Engineer: The target is the molybdopterin synthase catalytic subunit from Bacillus subtilis: MERFEITKTPINTENIIKKVEKREAGAITTFIGTVREWTNGKRTVRLEYEAYEPMAVQMLAQIGAEIEEKWEGASAAITHRIGVLDIGEAAVVIAVSSPHRKAAYEANEYAIERIKQIVPIWKKEIWEDGEQWIGDQLETTAYPNGKPDLSEGEQHD

The starting nanobody, numbered sequentially along its chain, is: EVQLVESGGGLVQPGGSLTLSCAASGFTFIADAFAWYRQAPGKKRELVAGIASDGRAGYMDSVKGRFTISRDNAKNSVYLQMNSLRAEDTAVYYCAAYGEYRGKSDLYWGQGTLVTVSS

Predicted complex (target, then binder):
Amino acid sequence: MERFEITKTPINTENIIKKVEKREAGAITTFIGTVREWTNGKRTVRLEYEAYEPMAVQMLAQIGAEIEEKWEGASAAITHRIGVLDIGEAAVVIAVSSPHRKAAYEANEYAIERIKQIVPIWKKEIWEDGEQWIGDQLETTAYPNGKPDLSEGEQHD
Amino acid sequence: EVQLVESGGGLVQPGGSLTLSCAASGFTFIADAFAWYRQAPGKKRELVAGIASDGRAGYMDSVKGRFTISRDNAKNSVYLQMNSLRAEDTAVYYCAAYGEYRGKSDLYWGQGTLVTVSS
């Protein structure tokens, strides 16, 4: 049972929670990062996430190890989805179990922030603007050099 | 054997610029991806930027607009142009690369190069 994974399919939140269930746990916290409609005054239609999967999985596992070190008895599972996601879909689900609820909350917040700091996942926003070539045709070749000229900052959900 | 050799670190004043380089050798092909990480004193390592073999790049918010990652596939090398440097950019910078060696793909790390931003 892989506690740290990158997936191209919709995340089953219940399965992520099951990965951290254990008898010692008095609490399980869950974070679901979803695709939102508005970013920086622009209406987002959908997001595309890309990752270098082996690198990303290793960094997710490192976050898990950091959590176990900082909160004794805590256990984490993290799944991040890549590919094209629509508004409202889950991009990331984080589950943390712990003997006590305070640690479960703290460790989950830690996980969210560490993902943004260390995991090599890239986000591309696809906007509603009437130019149909932007979103679909740009996925393979449109951003060869990290084109920051779209005014939208890179954001991890 | 795969080796990653970073260079270009040093002391620079706030607002200055610096270019880091990392040459990869020993891979069967060009690296599938490169990334730059950094570790400031007393802090955990964090991603700075990454770049795929086709040139697609991504950046952490804290460096976007100031840093540019690029690669030269003929030399199997990655670069980090750092502009408008700030004291908080002081760190050891590590090159990471994922690629194939003897039929197996794996992640490799360099030894790191120190960047100090101080007046």
């Amino acid at each position: 049972m892989e506690r740290f994974e990158i997936t191209k399919t919709p995340i089953n939140t219940e399965n992520i929670i099951k990965k951290v269930e254990k008898r010692e746990a008095g609490a399980i916290t869950t974070f679901i990062g979803t695709v939102r409609e508005w970013t920086n005054g622009k209406r987002t239609v959908r997001l595309e996430y890309e990752a270098y999967e082996p690198m990303a999985v290793q960094m997710l596992a490192q976050i898990g190890a950091e959590i176990e070190e900082k909160w004794e008895g805590a256990s984490a599972a993290i799944t991040h989805r890549i590919g094209v996601l629509d508004i409202g879909e889950a991009a990331v689900v984080i589950a943390v179990s712990s003997p006590h609820r305070k640690a479960a909350y703290e460790a989950n917040e830690y996980a969210i922030e560490r993902i943004k700091q260390i995991v090599p996942i890239w986000k591309k926003e696809i906007w509603e603007d009437g130019e149909q070539w932007i979103g679909d045709q740009l996925e393979t070749t449109a951003y060869p050099n990290g084109k920051p000229d779209l005014s939208e900052g890179e954001q991890h959900d | 054997e795969v080796q990653l050799v970073e260079s270009g670190g040093g002391l620079v004043q706030p607002g200055g610029s610096l270019t880091l380089s990392c040459a990869a050798s020993g891979f069967t092909f060009i690296a599938d991806a490169f990334a730059w990480y950094r570790q400031a004193p007393g802090k955990k390592r964090e991603l700075v930027a990454g770049i795929a073999s086709d040139g697609r790049a991504g950046y952490m918010d804290s460096v976007k607009g100031r840093f540019t990652i690029s690669r030269d596939n003929a030399k199997n090398s990655v670069y980090l142009q750092m502009n408008s440097l700030r004291a908080e950019d002081t760190a050891v910078y590590y090159c990471a690369a994922y690629g194939e060696y003897r039929g197996k793909s794996d992640l490799y790390w360099g030894q790191g190069t120190l960047v100090t931003v101080s007046s």

Analyst: All structures and outcomes here are computed predictions, and none is an experimental measurement.

Engineer: How does the binder fare with Arg56 to Leu in CDR2 and Ala97 to Leu in CDR3?

Analyst: It comes out behind in the prediction, so the starting design remains the running best. Leucine cannot make Arg56's salt bridge to target Glu50, which may matter, but the candidate has no reliable pose to explain the result.

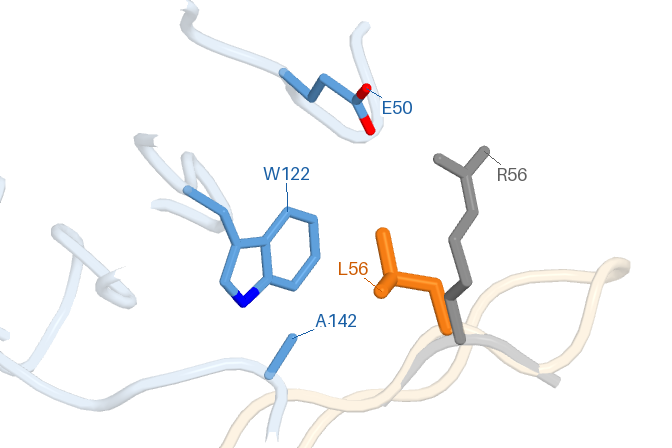
Arg56 to Leu is shown with target Glu50, Trp122 and Ala142, with the old side chain gray, the new one orange and target residues blue. Throughout, dashed lines are the polar contacts of just the one model drawn; some don't hold up in repeat predictions, and the text doesn't count them.

Engineer: What about Asp32 to Ile and Ala35 to Tyr in CDR1, with Gly50 to Val in CDR2?

Analyst: These replacements are computed to be unfavorable and are dropped. Isoleucine gives up Asp32's hydrogen bond to target Tyr52, and the other two add bulk where contact was marginal. The pose is too uncertain to identify a cause.

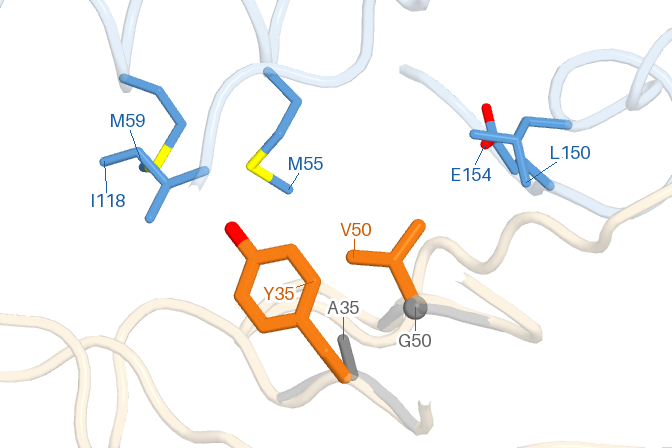
Gly50 to Val and Ala35 to Tyr appear with target Met55, Met59 and Ile118.

Engineer: And Gly58 to Leu alone, in CDR2?

Analyst: It comes out ahead in the prediction and becomes the running best. Glycine only grazes target Trp122, whereas leucine rests against both Trp122 and Pro120. Covering those nonpolar rings probably outweighs the contact that binder Lys44 loses with target Glu66 as the pose shifts.

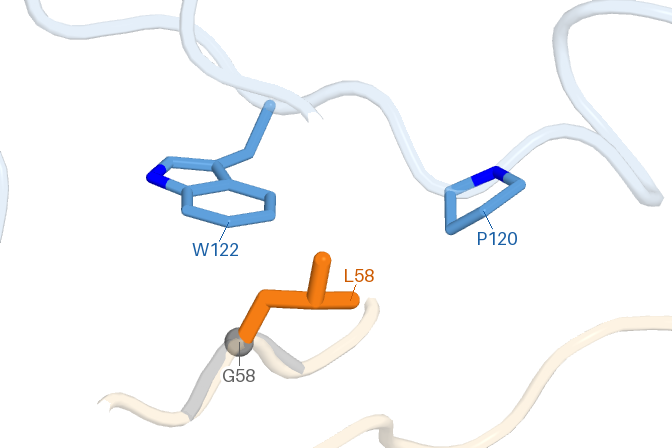
Gly58 to Leu is shown with target Pro120 and Trp122.

Engineer: What happens with Ala57 to Pro in CDR2 and Tyr98 to Ala in CDR3?

Analyst: The prediction is about level, so neither is kept. Tyr98's contacts with target Tyr52, Pro54 and Gln58 give way to alanine against target Met55. Pro57 gains a backbone hydrogen bond to target Tyr52, but binder Asp32 and Ala33 stop packing against that ring, so gains and losses may cancel.

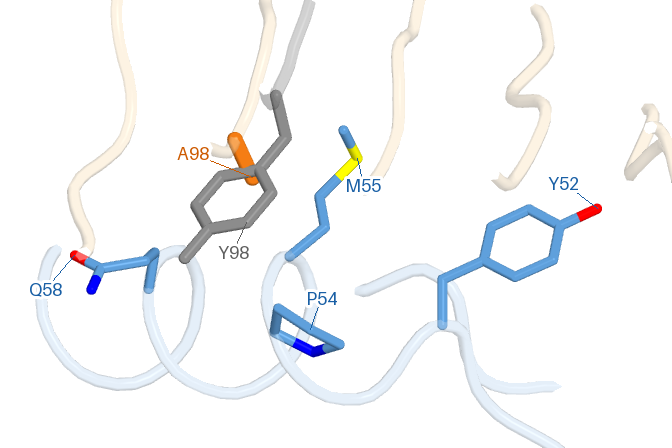
Tyr98 to Ala appears with target Tyr52, Pro54, Met55 and Gln58.

Engineer: Suppose Ala57 to Pro comes with Ala33 to Val in CDR1 and Ala52 to Arg in CDR2?

Analyst: That candidate is computed to be favorable, and all three carry forward. Arg52 lies against target Tyr52, which Ala52 hardly reached, and Val33 keeps its position's contact with the same ring. Framework Tyr37 gains target Met55, while Pro57 has no stable partner. Fuller packing may explain the gain, though no single replacement can be credited.

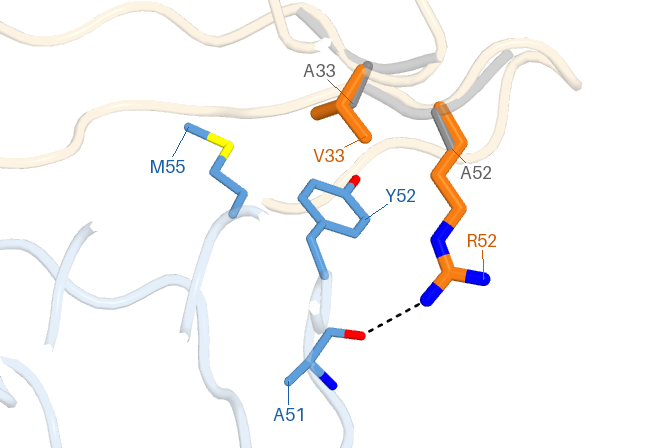
Ala33 to Val and Ala52 to Arg are shown with target Ala51, Tyr52 and Met55.

Engineer: How does Leu107 to Asp in CDR3 compare?

Analyst: It comes out behind in the prediction, so leucine stays. Aspartate hydrogen-bonds to target Gln58 but gives up leucine's contact with target Met55, and binder Tyr98 loses target Pro54. A charged group probably suits the methionine's nonpolar surface less well.

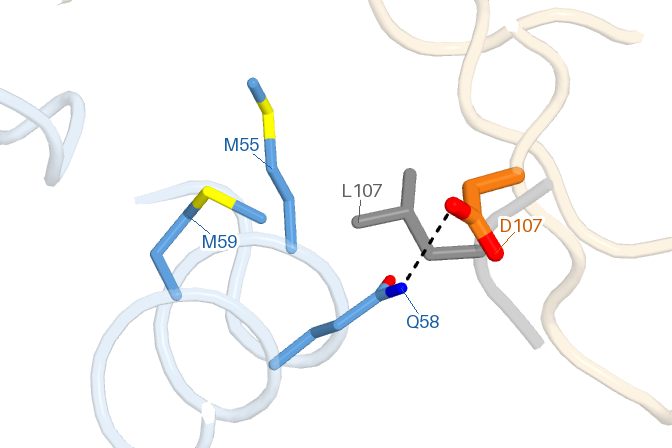
Leu107 to Asp appears with target Met55, Gln58 and Met59.

Engineer: What about Leu107 to Asn, alongside Arg56 to His and Leu58 to Phe in CDR2?

Analyst: The computed outcome is about the same, and the running best stands. Histidine loses the salt bridge to target Glu50. In possible compensation, phenylalanine adds target Leu138 to leucine's contacts, while asparagine stays against target Met55 and hydrogen-bonds to the backbone of neighboring Pro54.

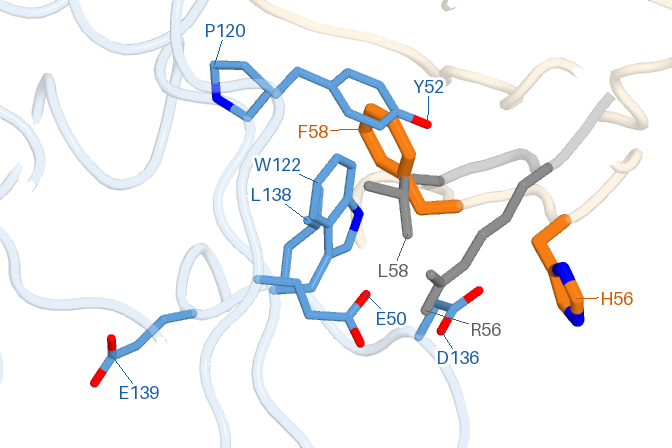
Leu58 to Phe and Arg56 to His are shown with target Glu50, Tyr52, Trp122 and Leu138.

Engineer: And the binder's Leu58 to Lys with Tyr98 to Ala?

Analyst: This pair comes out far ahead in the prediction and joins the running best. Lysine's long chain preserves packing against target Trp122, and the residue adds a hydrogen bond to the backbone of target Ile121. Ala98 meets target Tyr52 and Met55, where tyrosine met Pro54.

In the shifted pose, binder Arg56 settles against target Trp122 and Trp133 and makes a backbone hydrogen bond to Trp122. Tyr98 to Ala also appears in an earlier, level candidate, but with different neighbors, so neither replacement is isolated.

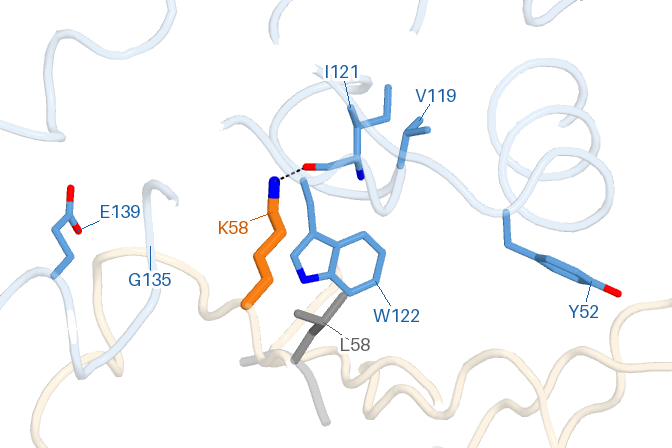
Leu58 to Lys appears with target Tyr52, Ile121 and Trp122.

Engineer: What do Asp32 to Tyr in CDR1 and Pro57 to Thr in CDR2 do?

Analyst: They are computed to be strongly unfavorable and are discarded. Binder position 32 switches its hydrogen bond from target Tyr52 to Glu154. Threonine bonds to target Asp136, but binder positions 56 and 57 both lose their backbone hydrogen bonds to target Trp122. The new bonds seem poor substitutes for the old.

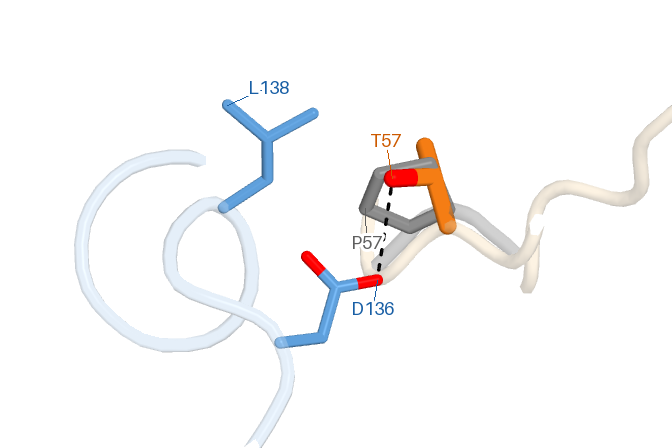
Pro57 to Thr is shown with target Asp136 and Leu138.

Engineer: How about Arg52 to Phe and Pro57 to Val, both in CDR2?

Analyst: The candidate falls far behind the running best in the prediction. There, Arg52 forms a salt bridge with target Glu50 and leans on target Trp122, to which Pro57's backbone also bonds. Here the binder sits differently, with phenylalanine on target Tyr52 and valine lacking a steady partner. Losing either the charge or proline's rigidity could contribute.

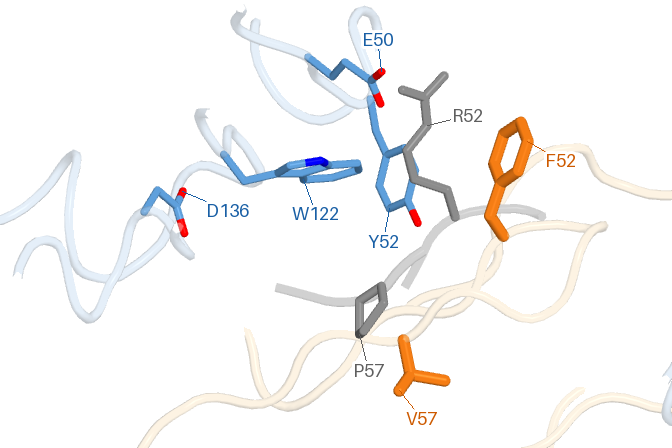
Arg52 to Phe and Pro57 to Val appear with target Glu50, Tyr52, Trp122 and Asp136.

Engineer: What of one replacement per CDR: Asp32 to Met, Ile51 to Ala and Glu100 to Leu?

Analyst: The prediction is essentially unchanged, and none is adopted. Methionine still touches target Tyr52 without aspartate's hydrogen bond, suggesting that bond is dispensable here. Binder positions 51 and 100 only skim the target before and after.

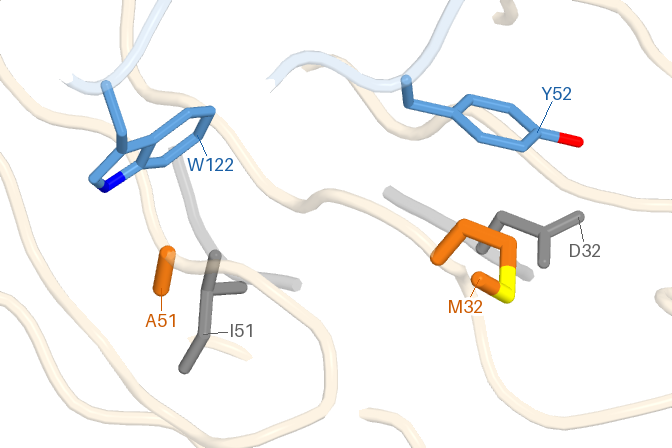
Asp32 to Met and Ile51 to Ala are shown with target Tyr52 and Trp122.

Engineer: And Arg52 to Lys in CDR2 with Gly99 to Leu in CDR3?

Analyst: That is computed to be unfavorable, so the running best holds. Lysine keeps the salt bridge to target Glu50 but packs against target Tyr52 instead of Trp122. Leu99 finds no consistent contact, and binder Asp32 loses its hold on target Tyr52. Charge alone may not replace arginine, although the leucine could also be responsible.

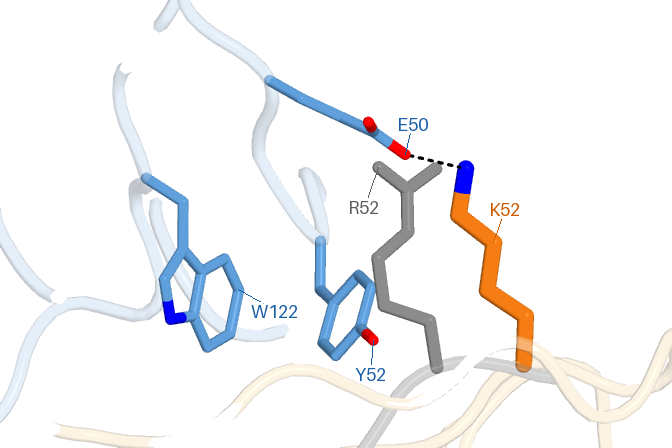
Arg52 to Lys appears with target Glu50, Tyr52 and Trp122.

Engineer: What if CDR2 takes Arg52 to Val and Arg56 to Tyr?

Analyst: It comes out far behind in the prediction, and both arginines stay. Valine still touches target Trp122 and tyrosine target Trp133, but both salt bridges to target Glu50 vanish, along with Arg56's backbone hydrogen bond. Packing alone apparently cannot make up for those polar links.

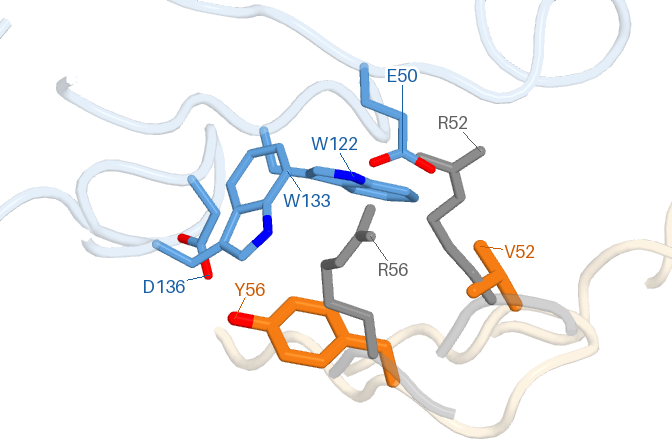
Arg56 to Tyr and Arg52 to Val are shown with target Glu50, Trp122 and Trp133.

Engineer: How do Lys58 to Tyr in CDR2 and Asp106 to Gly in CDR3 fare?

Analyst: They are computed to be very unfavorable and are not kept. They remove the residues that hydrogen-bond to the target's Ile121 backbone and Gln58, respectively. With no dependable pose for this candidate, that is only a possible explanation.

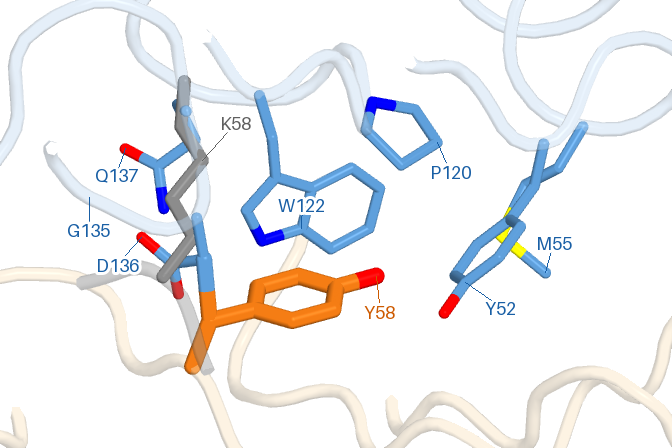
Lys58 to Tyr appears with target Pro120, Trp122 and Gly135.

Engineer: And Lys58 to Val with Tyr59 to Ser, in CDR2?

Analyst: The prediction puts this candidate far behind the running best. Valine touches target Trp122, but its side chain cannot bond to target Ile121. Serine loses tyrosine's backbone pairing with target Gly135 and its packing against target Gln137. Binder Arg52 and Arg56 also lose interactions with target Trp122, suggesting that the loop's contacts depend on one another.

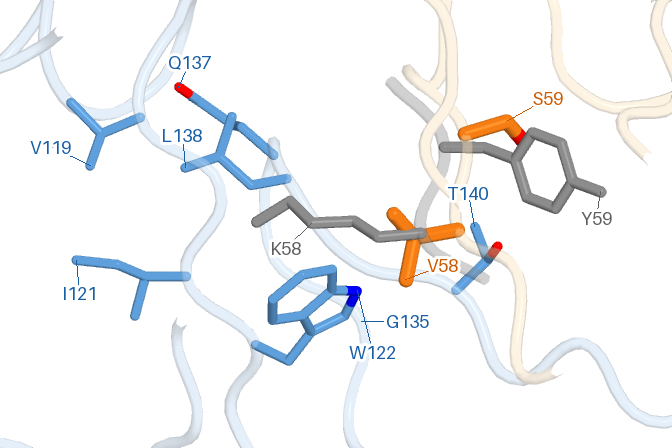
Lys58 to Val and Tyr59 to Ser are shown with target Ile121, Trp122, Gly135 and Gln137.

Engineer: Which design is best overall?

Analyst: The one carrying Ala33 to Val, Ala52 to Arg, Ala57 to Pro, Gly58 to Lys and Tyr98 to Ala. It comes out far ahead of the start in the prediction, with a confidently modelled interface: EVQLVESGGGLVQPGGSLTLSCAASGFTFIADVFAWYRQAPGKKRELVAGIRSDGRPKYMDSVKGRFTISRDNAKNSVYLQMNSLRAEDTAVYYCAAAGEYRGKSDLYWGQGTLVTVSS

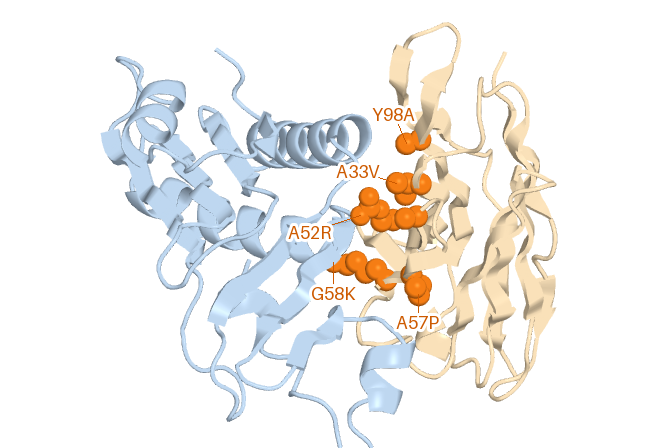
The whole final complex shows the target in pale blue and the binder in pale orange, with side chains that differ from the start as orange spheres.

Engineer: What does this target want from a binder?

Analyst: The predictions favor long, positively charged CDR2 side chains that both pack and make polar bonds. Binder Arg52 and Arg56 pair with target Glu50, Lys58 bonds to the target's Ile121 backbone, and all three lie against target Trp122. Binder Pro57 and Tyr59 add backbone hydrogen bonds to target Trp122 and Gly135, respectively.

Around target Tyr52 and Met55, the favored design uses nonpolar Val33 and Ala98, with Leu107 also covering the methionine. Framework Tyr37 and Leu47 pack against target Ile118 in both the starting and final designs, though no candidate tests replacing them.

The predictions argue against aspartate at binder position 107, and against combinations that strip CDR2 of its positive charges or disturb its backbone hydrogen bonds. Since most replacements come in groups, the support is firmer for this arrangement as a whole than for any one residue.